The target is a YlxR family protein from Actinomycetes.

Target sequence: MAHRPESPVRPDDVPSPGPVRTCIGCRARVTKSELLRVTAGSGPDGRPAVVPDPDGTAPGRGAHLHPTTGCYDLAVRRKAFSRALRISPGAGGVSSAPVGEYVASRAAAAPHEPSDPTDPLNRDWSNSS

Starting minibinder sequence: PYVDGLEYYSVSQLYRLLDRFKAEGRWDDAYLVLMELNNRDEYVDVAYMNRQFDYVEAKLDAQ

This is the structural model for those sequences.
């Protein structure tokens, strides 16, 4: 009895075309094409790490994330990378730095709108870091 | 180890597994069930799913 909806309406929060996925940062369900896939991998020190998979071609379990620093920070705070990818963090924890670097580099190259005039080279933009 | 084979369950079975894992205190596995449900192309109640994620994450943070 539990979940059978009696008002059988199509959910309006499903995005248009293509398969939907959840951003593990903000939990929005959006078209998979809007999200960065991330996968379990190994860092340079051989420890578990989370790596970006922008082409979506890496085998195995993946998770999805808006490629923004805001959603990256949420995912870190929620420990969503290790939880979604089944990574036991062990003594050293799980590095998601490769994803953080990827999304930071995208923010620096963001097209269009707000980066136009007042941001000369974007390097001073990271002044608060 | 974590639960495996979630792709072989129907949506109805996944909701049953969710309730079971929550009752057993298997919060890591409950999280994986929620992720599987949200990554299917089938309908989900988004408000319900977000409440379930909040609940399970709070349990994970507390253990």
């Amino acid at each position: 009895m539990a979940h059978r909806p009696e008002s059988p309406v199509r959910p309006d929060d499903v995005p248009s075309p293509g398969p939907v996925r959840t951003c593990i940062g903000c939990r929005a369900r959006v078209t998979k094409s809007e999200l960065l896939r991330v996968t379990a991998g190994s860092g340079p020190d051989g420890r578990p790490a989370v790596v970006p998979d922008p082409d979506g071609t890496a085998p195995g379990r993946g998770a999805h994330l808006h490629p923004t620093t805001g959603c990256y920070d949420l995912a870190v705070r929620r420990k969503a990378f290790s939880r979604a990818l089944r990574i036991s963090p062990g003594a050293g924890g799980v590095s998601s730095a490769p994803v953080g670097e990827y999304v930071a580099s995208r923010a620096a190259a963001a097209p269009h709108e707000p980066s136009d005039p007042t941001d000369p080279l974007n390097r001073d933009w990271s002044n608060s870091s | 180890p974590y639960v495996d084979g979630l792709e072989y369950y129907s949506v109805s079975q996944l909701y049953r597994l969710l309730d079971r894992f929550k009752a057993e205190g298997r919060w890591d596995d409950a999280y994986l069930v929620l992720m599987e449900l949200n990554n299917r192309d089938e309908y989900v109640d988004v408000a319900y799913m977000n409440r379930q994620f909040d609940y399970v994450e709070a349990k994970l943070d507390a253990q």

All structures and binding outcomes here were computed, and none was measured.

## Design 1

Leu6Tyr/Asp61Tyr changed a binder loop residue that grazed target Arg86 and a helix 3 residue that formed a salt bridge with target Arg83. The pair strongly disfavored predicted binding, so the starting sequence remained the best design so far. No reliable pose emerged, perhaps because tyrosine cannot replace aspartate's charge.

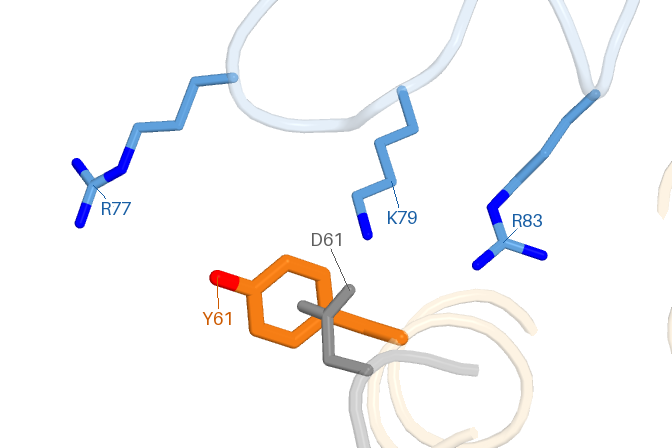
Asp61Tyr near target Arg77, Lys79 and Arg83, with the old side chain gray, the new one orange and target residues blue. In every panel, a dashed line is a polar contact in that particular model; the text counts only contacts that most of the models share.

## Design 2

Asp41Ile/Glu57Val replaced a loop aspartate brushing target Pro19 and Val20, and a helix 3 glutamate paired with target Arg27. The changes sharply reduced predicted binding and were dropped. Both new residues only skimmed target arginines, and binder Asp4 lost its salt bridge to Arg86. Removing two acids probably suited this positive surface poorly.

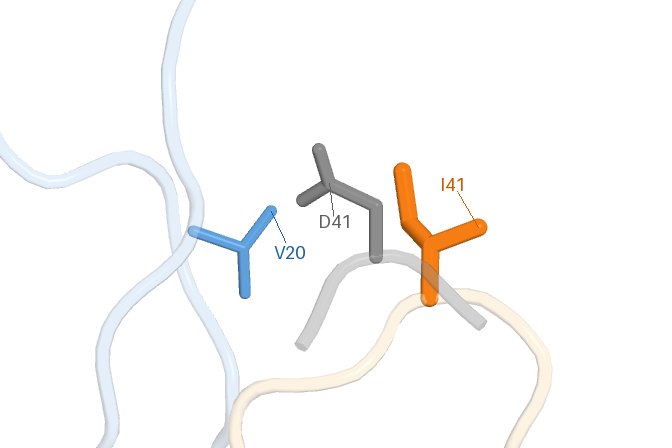
Asp41Ile near target Val20, with the earlier binder overlaid on the new pose.

## Design 3

Tyr2Asp/Asn38Gln/Asn50Asp altered three binder contacts. Tyr2 packed against target Arg86 and hydrogen-bonded to Ser88, Asn38 in helix 2 hydrogen-bonded to target Thr22 and lay against Arg29, and Asn50 grazed target Arg27. The set greatly hindered modelled binding and was discarded. The pose was uncertain, but added negative charge apparently could not make up for disturbing these contacts.

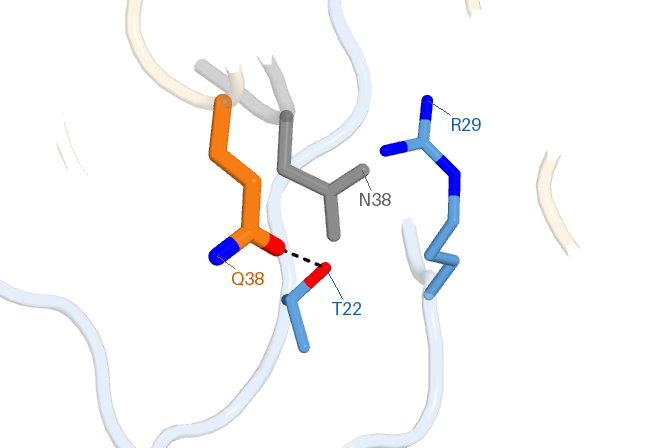
Asn38Gln beside target Thr22 and Arg29.

## Design 4

Asp4Glu/Phe53Met changed the loop acid paired with target Arg86 and the helix 3 ring resting on target Arg27. This binder was predicted to rank above the start, and it became the best design so far. Glu4 made no lasting contact, while Met53 still packed on Arg27. Binder Val46 now met target Arg29 and Glu57 gained a bridge to target Arg78, possibly outweighing packing lost at Asn38 and Asn39. Neither change could be credited alone.

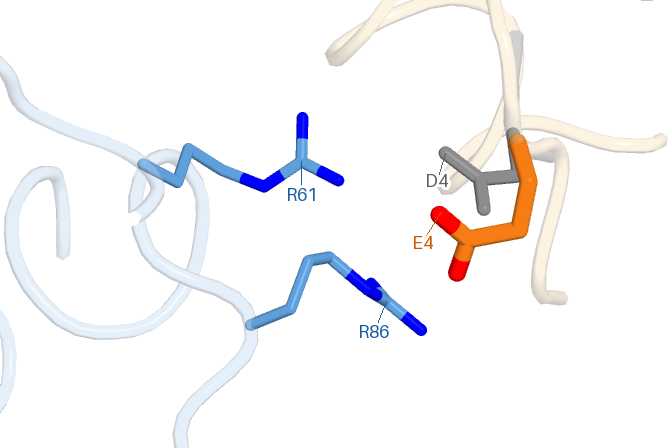
Asp4Glu near target Arg61 and Arg86.

## Design 5

Met53His/Asp61Leu replaced the helix 3 residues that packed on target Arg27 and bridged to target Arg83. Predicted binding weakened greatly, and neither change was kept. His53 preserved the packing, but Leu61 hardly reached Arg83, making the lost salt bridge the likelier cause.

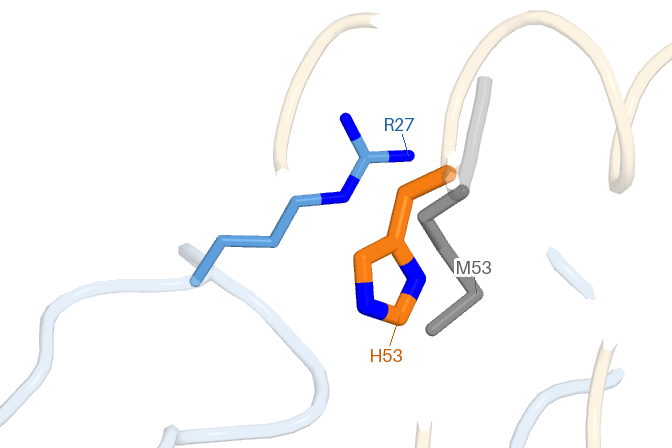
Met53His beside target Arg27.

## Design 6

Asp28Glu/Asp41Glu lengthened two binder acids. Asp28 in helix 2 had no steady partner, whereas Asp41 by now formed a salt bridge with target Arg21. The pair was a predicted setback for binding and was dropped. Glu41 merely brushed target Val20, and binder Asn38 and Asn39 lost their hydrogen bonds to target Thr22 and Arg21. Keeping the charge did not seem to preserve the local fit.

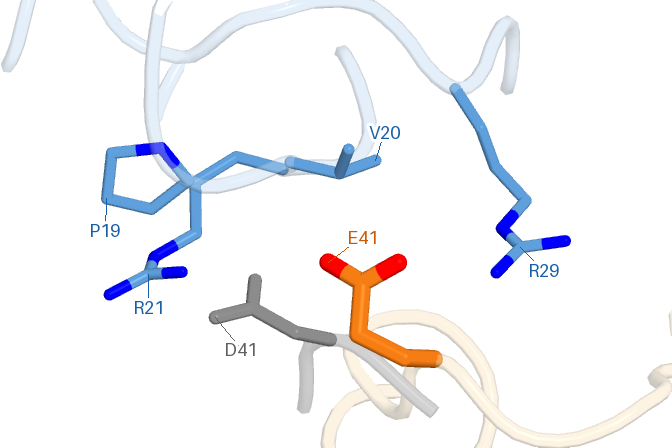
Asp41Glu near target Pro19, Val20, Arg21 and Arg29.

## Design 7

Leu32Tyr/Asp41Pro/Asn50Arg changed a helix 2 leucine lying against target Arg61 and Arg86, the acid paired with target Arg21, and an asparagine grazing target Arg27. Together they strongly disfavored computed binding and were set aside. Tyr32 added a hydrogen bond to Arg61, but the pose shifted and the hydrogen bonds from binder Asn38 and Asn39 disappeared. The larger ring, or the new positive charge near Arg27, may have displaced the binder.

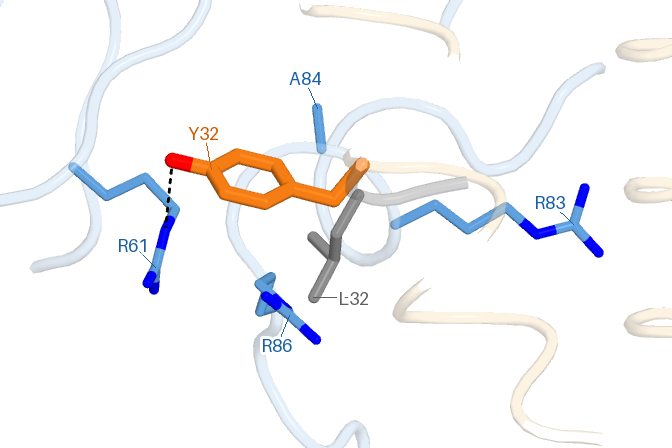
Leu32Tyr among target Arg61, Arg83, Ala84 and Arg86.

## Design 8

Tyr31Lys/Leu32Ile/Val46Leu changed three packing residues of the binder: Tyr31 on target Arg83 and Ala84, Leu32 on target Arg61 and Arg86, and Val46 on target Arg29. The changes cut predicted binding sharply and were discarded. No dependable pose was found, though lysine plausibly both lost the ring's packing and repelled Arg83.

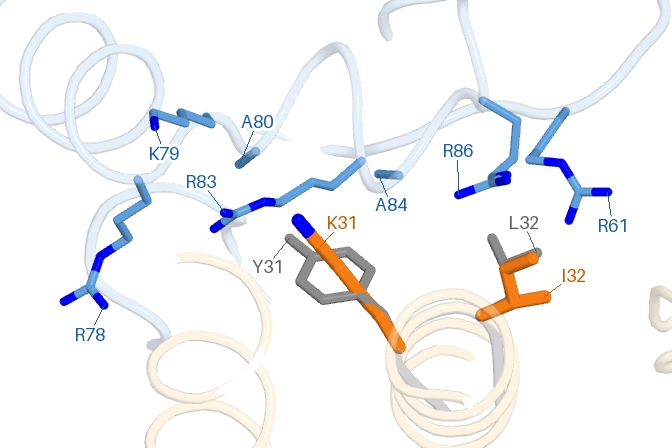
Tyr31Lys and Leu32Ile overlaid on the earlier pose, near target Arg61, Arg83, Ala84 and Arg86.

## Design 9

Asn39Asp/Glu42Gly changed a helix 2 residue with a backbone hydrogen bond to target Arg21, and a loop residue skimming target Arg29. The pair was roughly neutral for predicted binding and was not adopted. Asp39 packed against Arg21, and Gly42 still skimmed Arg29. An acid beside Arg21 may have offset the contacts lost by binder Asn38, Asp41 and Val46.

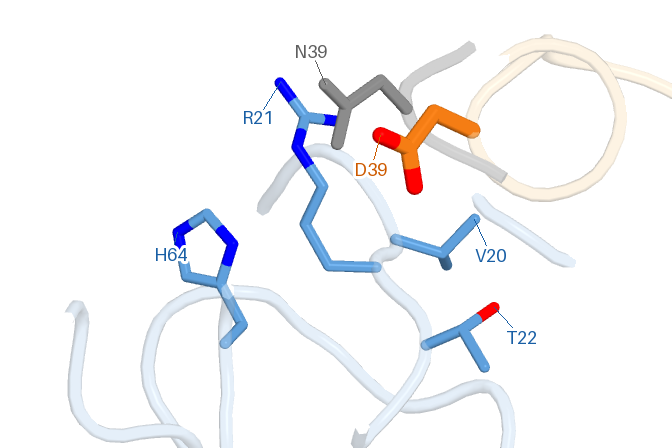
Asn39Asp near target Val20, Arg21, Thr22 and His64.

## Design 10

Asn39Asp/Asp41Pro changed two binder residues that held target Arg21, through a backbone hydrogen bond and a salt bridge respectively. The result was predicted to rank alongside design 4, which stayed the best design so far. Asp39 packed on Arg21, Pro41 had no steady contact, and binder Asn38 now bonded to target Thr22 through backbone. Moving the acid along the chain looked like an even trade.

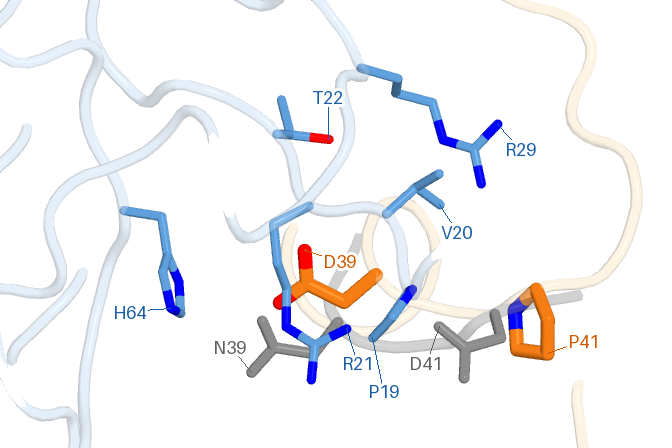
Asn39Asp and Asp41Pro near target Val20, Arg21, Thr22 and Arg29.

## Design 11

Tyr31Gln/Met35Ile/Glu57Arg replaced the ring on target Arg83 and Ala84, a helix 2 methionine on target Ile24 and Ala84, and the acid bridging target Arg27 and Arg78. Modelled binding weakened severely, and all three were dropped. The binder could not be placed with confidence. Reversing a charge between two arginines was a likely contributor, along with lost packing.

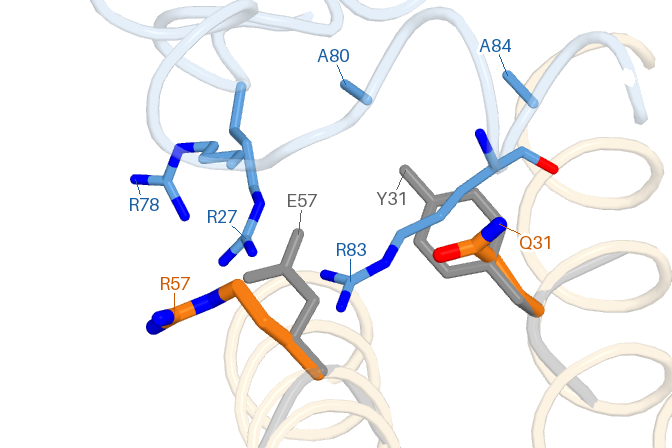
Glu57Arg and Tyr31Gln overlaid on the earlier pose, near target Arg27, Arg78, Arg83 and Ala84.

## Design 12

Glu42Gln/Glu57Asp neutralized the loop acid grazing target Arg29 and shortened the one paired with target Arg27 and Arg78. This was a setback for predicted binding and was not kept. Gln42 made no steady contact, and Asp57 held Arg27 but exchanged Arg78 for Arg83. Shorter reach or the reduced negative charge could have been responsible.

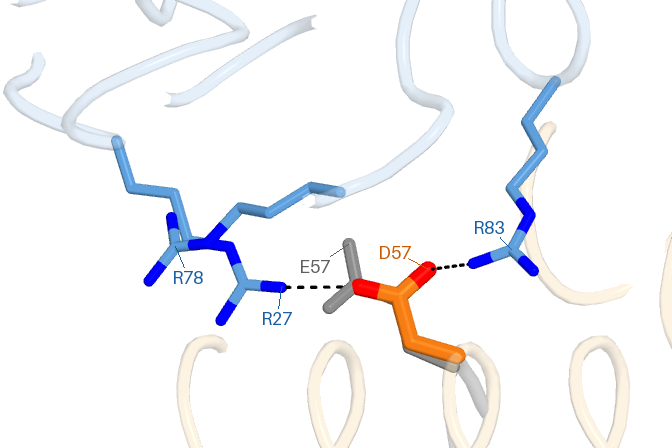
Glu57Asp among target Arg27, Arg78 and Arg83.

## Design 13

Asn39Asp/Asp41Pro/Met53Phe changed the two binder residues holding target Arg21 and the methionine packed on target Arg27. The combination favored predicted binding and became the best design so far. In a shifted pose, Asp39 packed on Arg21 and hydrogen-bonded to both the side chain and backbone of target Thr22. Binder Glu42 gained a backbone hydrogen bond to target Arg29, and Asp61 a bridge to target Lys79.

Only Met53Phe separated this design from design 10, so phenylalanine was preferred in this background. Its flat ring may have seated against Arg27 in a way that let the other contacts form.

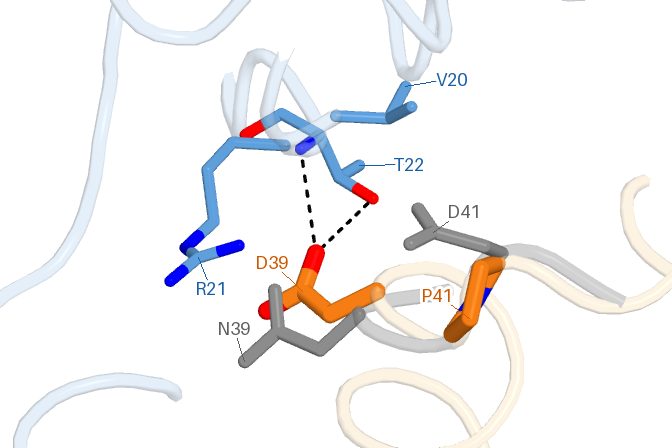
Asn39Asp and Asp41Pro near target Val20, Arg21 and Thr22, with the earlier binder overlaid on the new pose.

## Design 14

Tyr43Met/Phe53Arg replaced a loop tyrosine brushing target Val9 and the ring on target Arg27. The pair badly hindered computed binding and was discarded. Met43 made a backbone hydrogen bond to target Arg29, but Arg53 put a positive charge against Arg27. That repulsion probably drove the accompanying shift in pose, which cost binder Asn38 and Asp39 contacts with target Thr22.

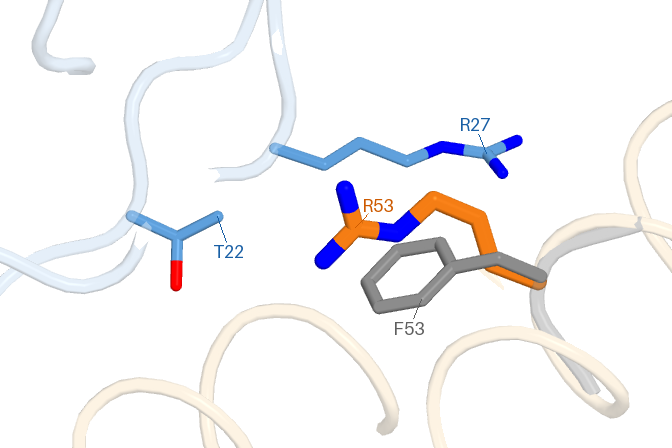
Phe53Arg near target Thr22 and Arg27, with the earlier binder overlaid on the new pose.

## Design 15

Leu17Met/Glu42Gly changed a helix 1 residue with no steady target contact and the loop residue making a backbone hydrogen bond to target Arg29. The binder was predicted to rank above design 13 and became the best design so far. Met17 stayed off the interface and Gly42 kept the hydrogen bond, so the contacts did not explain the gain.

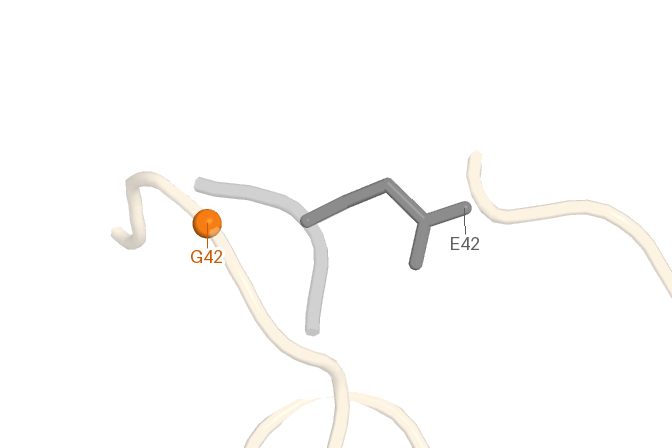
Glu42Gly, with no target residue close enough to be drawn.

## Design 16

Gly42Glu/Asp61Tyr changed the glycine bonded to target Arg29 and the acid paired with target Arg83. Predicted binding fell steeply, and both were dropped. Glu42 only grazed Arg29, Tyr61 had no lasting contact, and binder Asn38 lost hydrogen bonds to target Thr22 and Arg27. Since design 13 had accommodated Glu42, losing Asp61 probably did more of the damage.

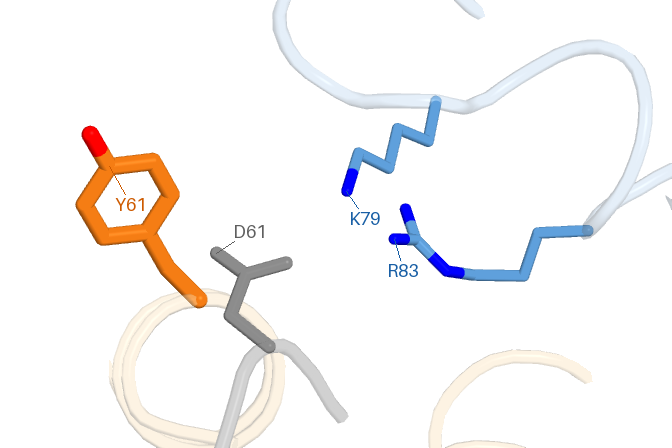
Asp61Tyr near target Lys79 and Arg83.

## Design 17

Tyr31Trp/Leu60Asn changed two binder residues packed on target Arg83, with Tyr31 also covering Ala84. The pair was a large predicted setback for binding and was not kept. Trp31 reached target Ala80 as well, but Asn60 scarcely touched Arg83, which now paired with binder Asp28 instead of Asp61. A bulkier ring and a more polar neighbor may together have unsettled the fit around that arginine.

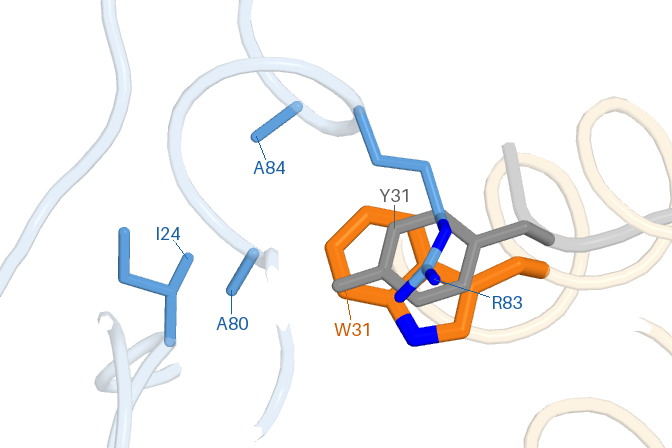
Tyr31Trp near target Ile24, Ala80, Arg83 and Ala84.

## What the target wants

Design 15 was the best overall, with a confidently modelled interface and far better predicted binding than the start. It carried Asp4Glu/Leu17Met/Asn39Asp/Asp41Pro/Glu42Gly, with the original Phe53 restored.

Final sequence: PYVEGLEYYSVSQLYRMLDRFKAEGRWDDAYLVLMELNDRPGYVDVAYMNRQFDYVEAKLDAQ

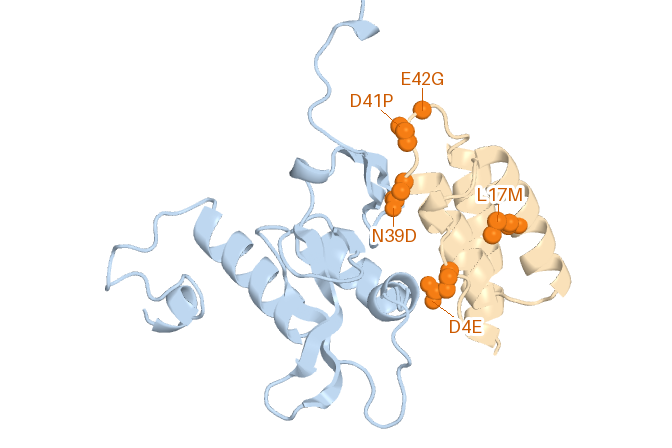
The final complex, with the target pale blue, the binder pale orange and side chains that differ from the start as orange spheres.

The predictions favored meeting this arginine-rich surface with well-placed acids backed by nonpolar packing. Target Arg27, on a strand, took binder Phe53 and salt bridges from Asp54 and Glu57. Target Arg83, on a helix, took Tyr31, Leu60 and a salt bridge from Asp61. In a target loop, Arg86 rested against binder Tyr2 and Leu32, with a backbone hydrogen bond from Val3.

At target Arg21, Thr22 and Arg29, the favored arrangement used the short polar side chains of binder Asn38 and Asp39 for hydrogen bonding, with Met35 and Val44 packing alongside. Binder positions 40 and 42 contributed backbone hydrogen bonds, and neither 41 nor 42 needed an acid.

The predictions argued against placing positive charge near the target's arginines, and against replacing binder Tyr31, Glu57 or Asp61. Every design that altered one of these three fared worse, even with a similar side chain, although each carried other changes too.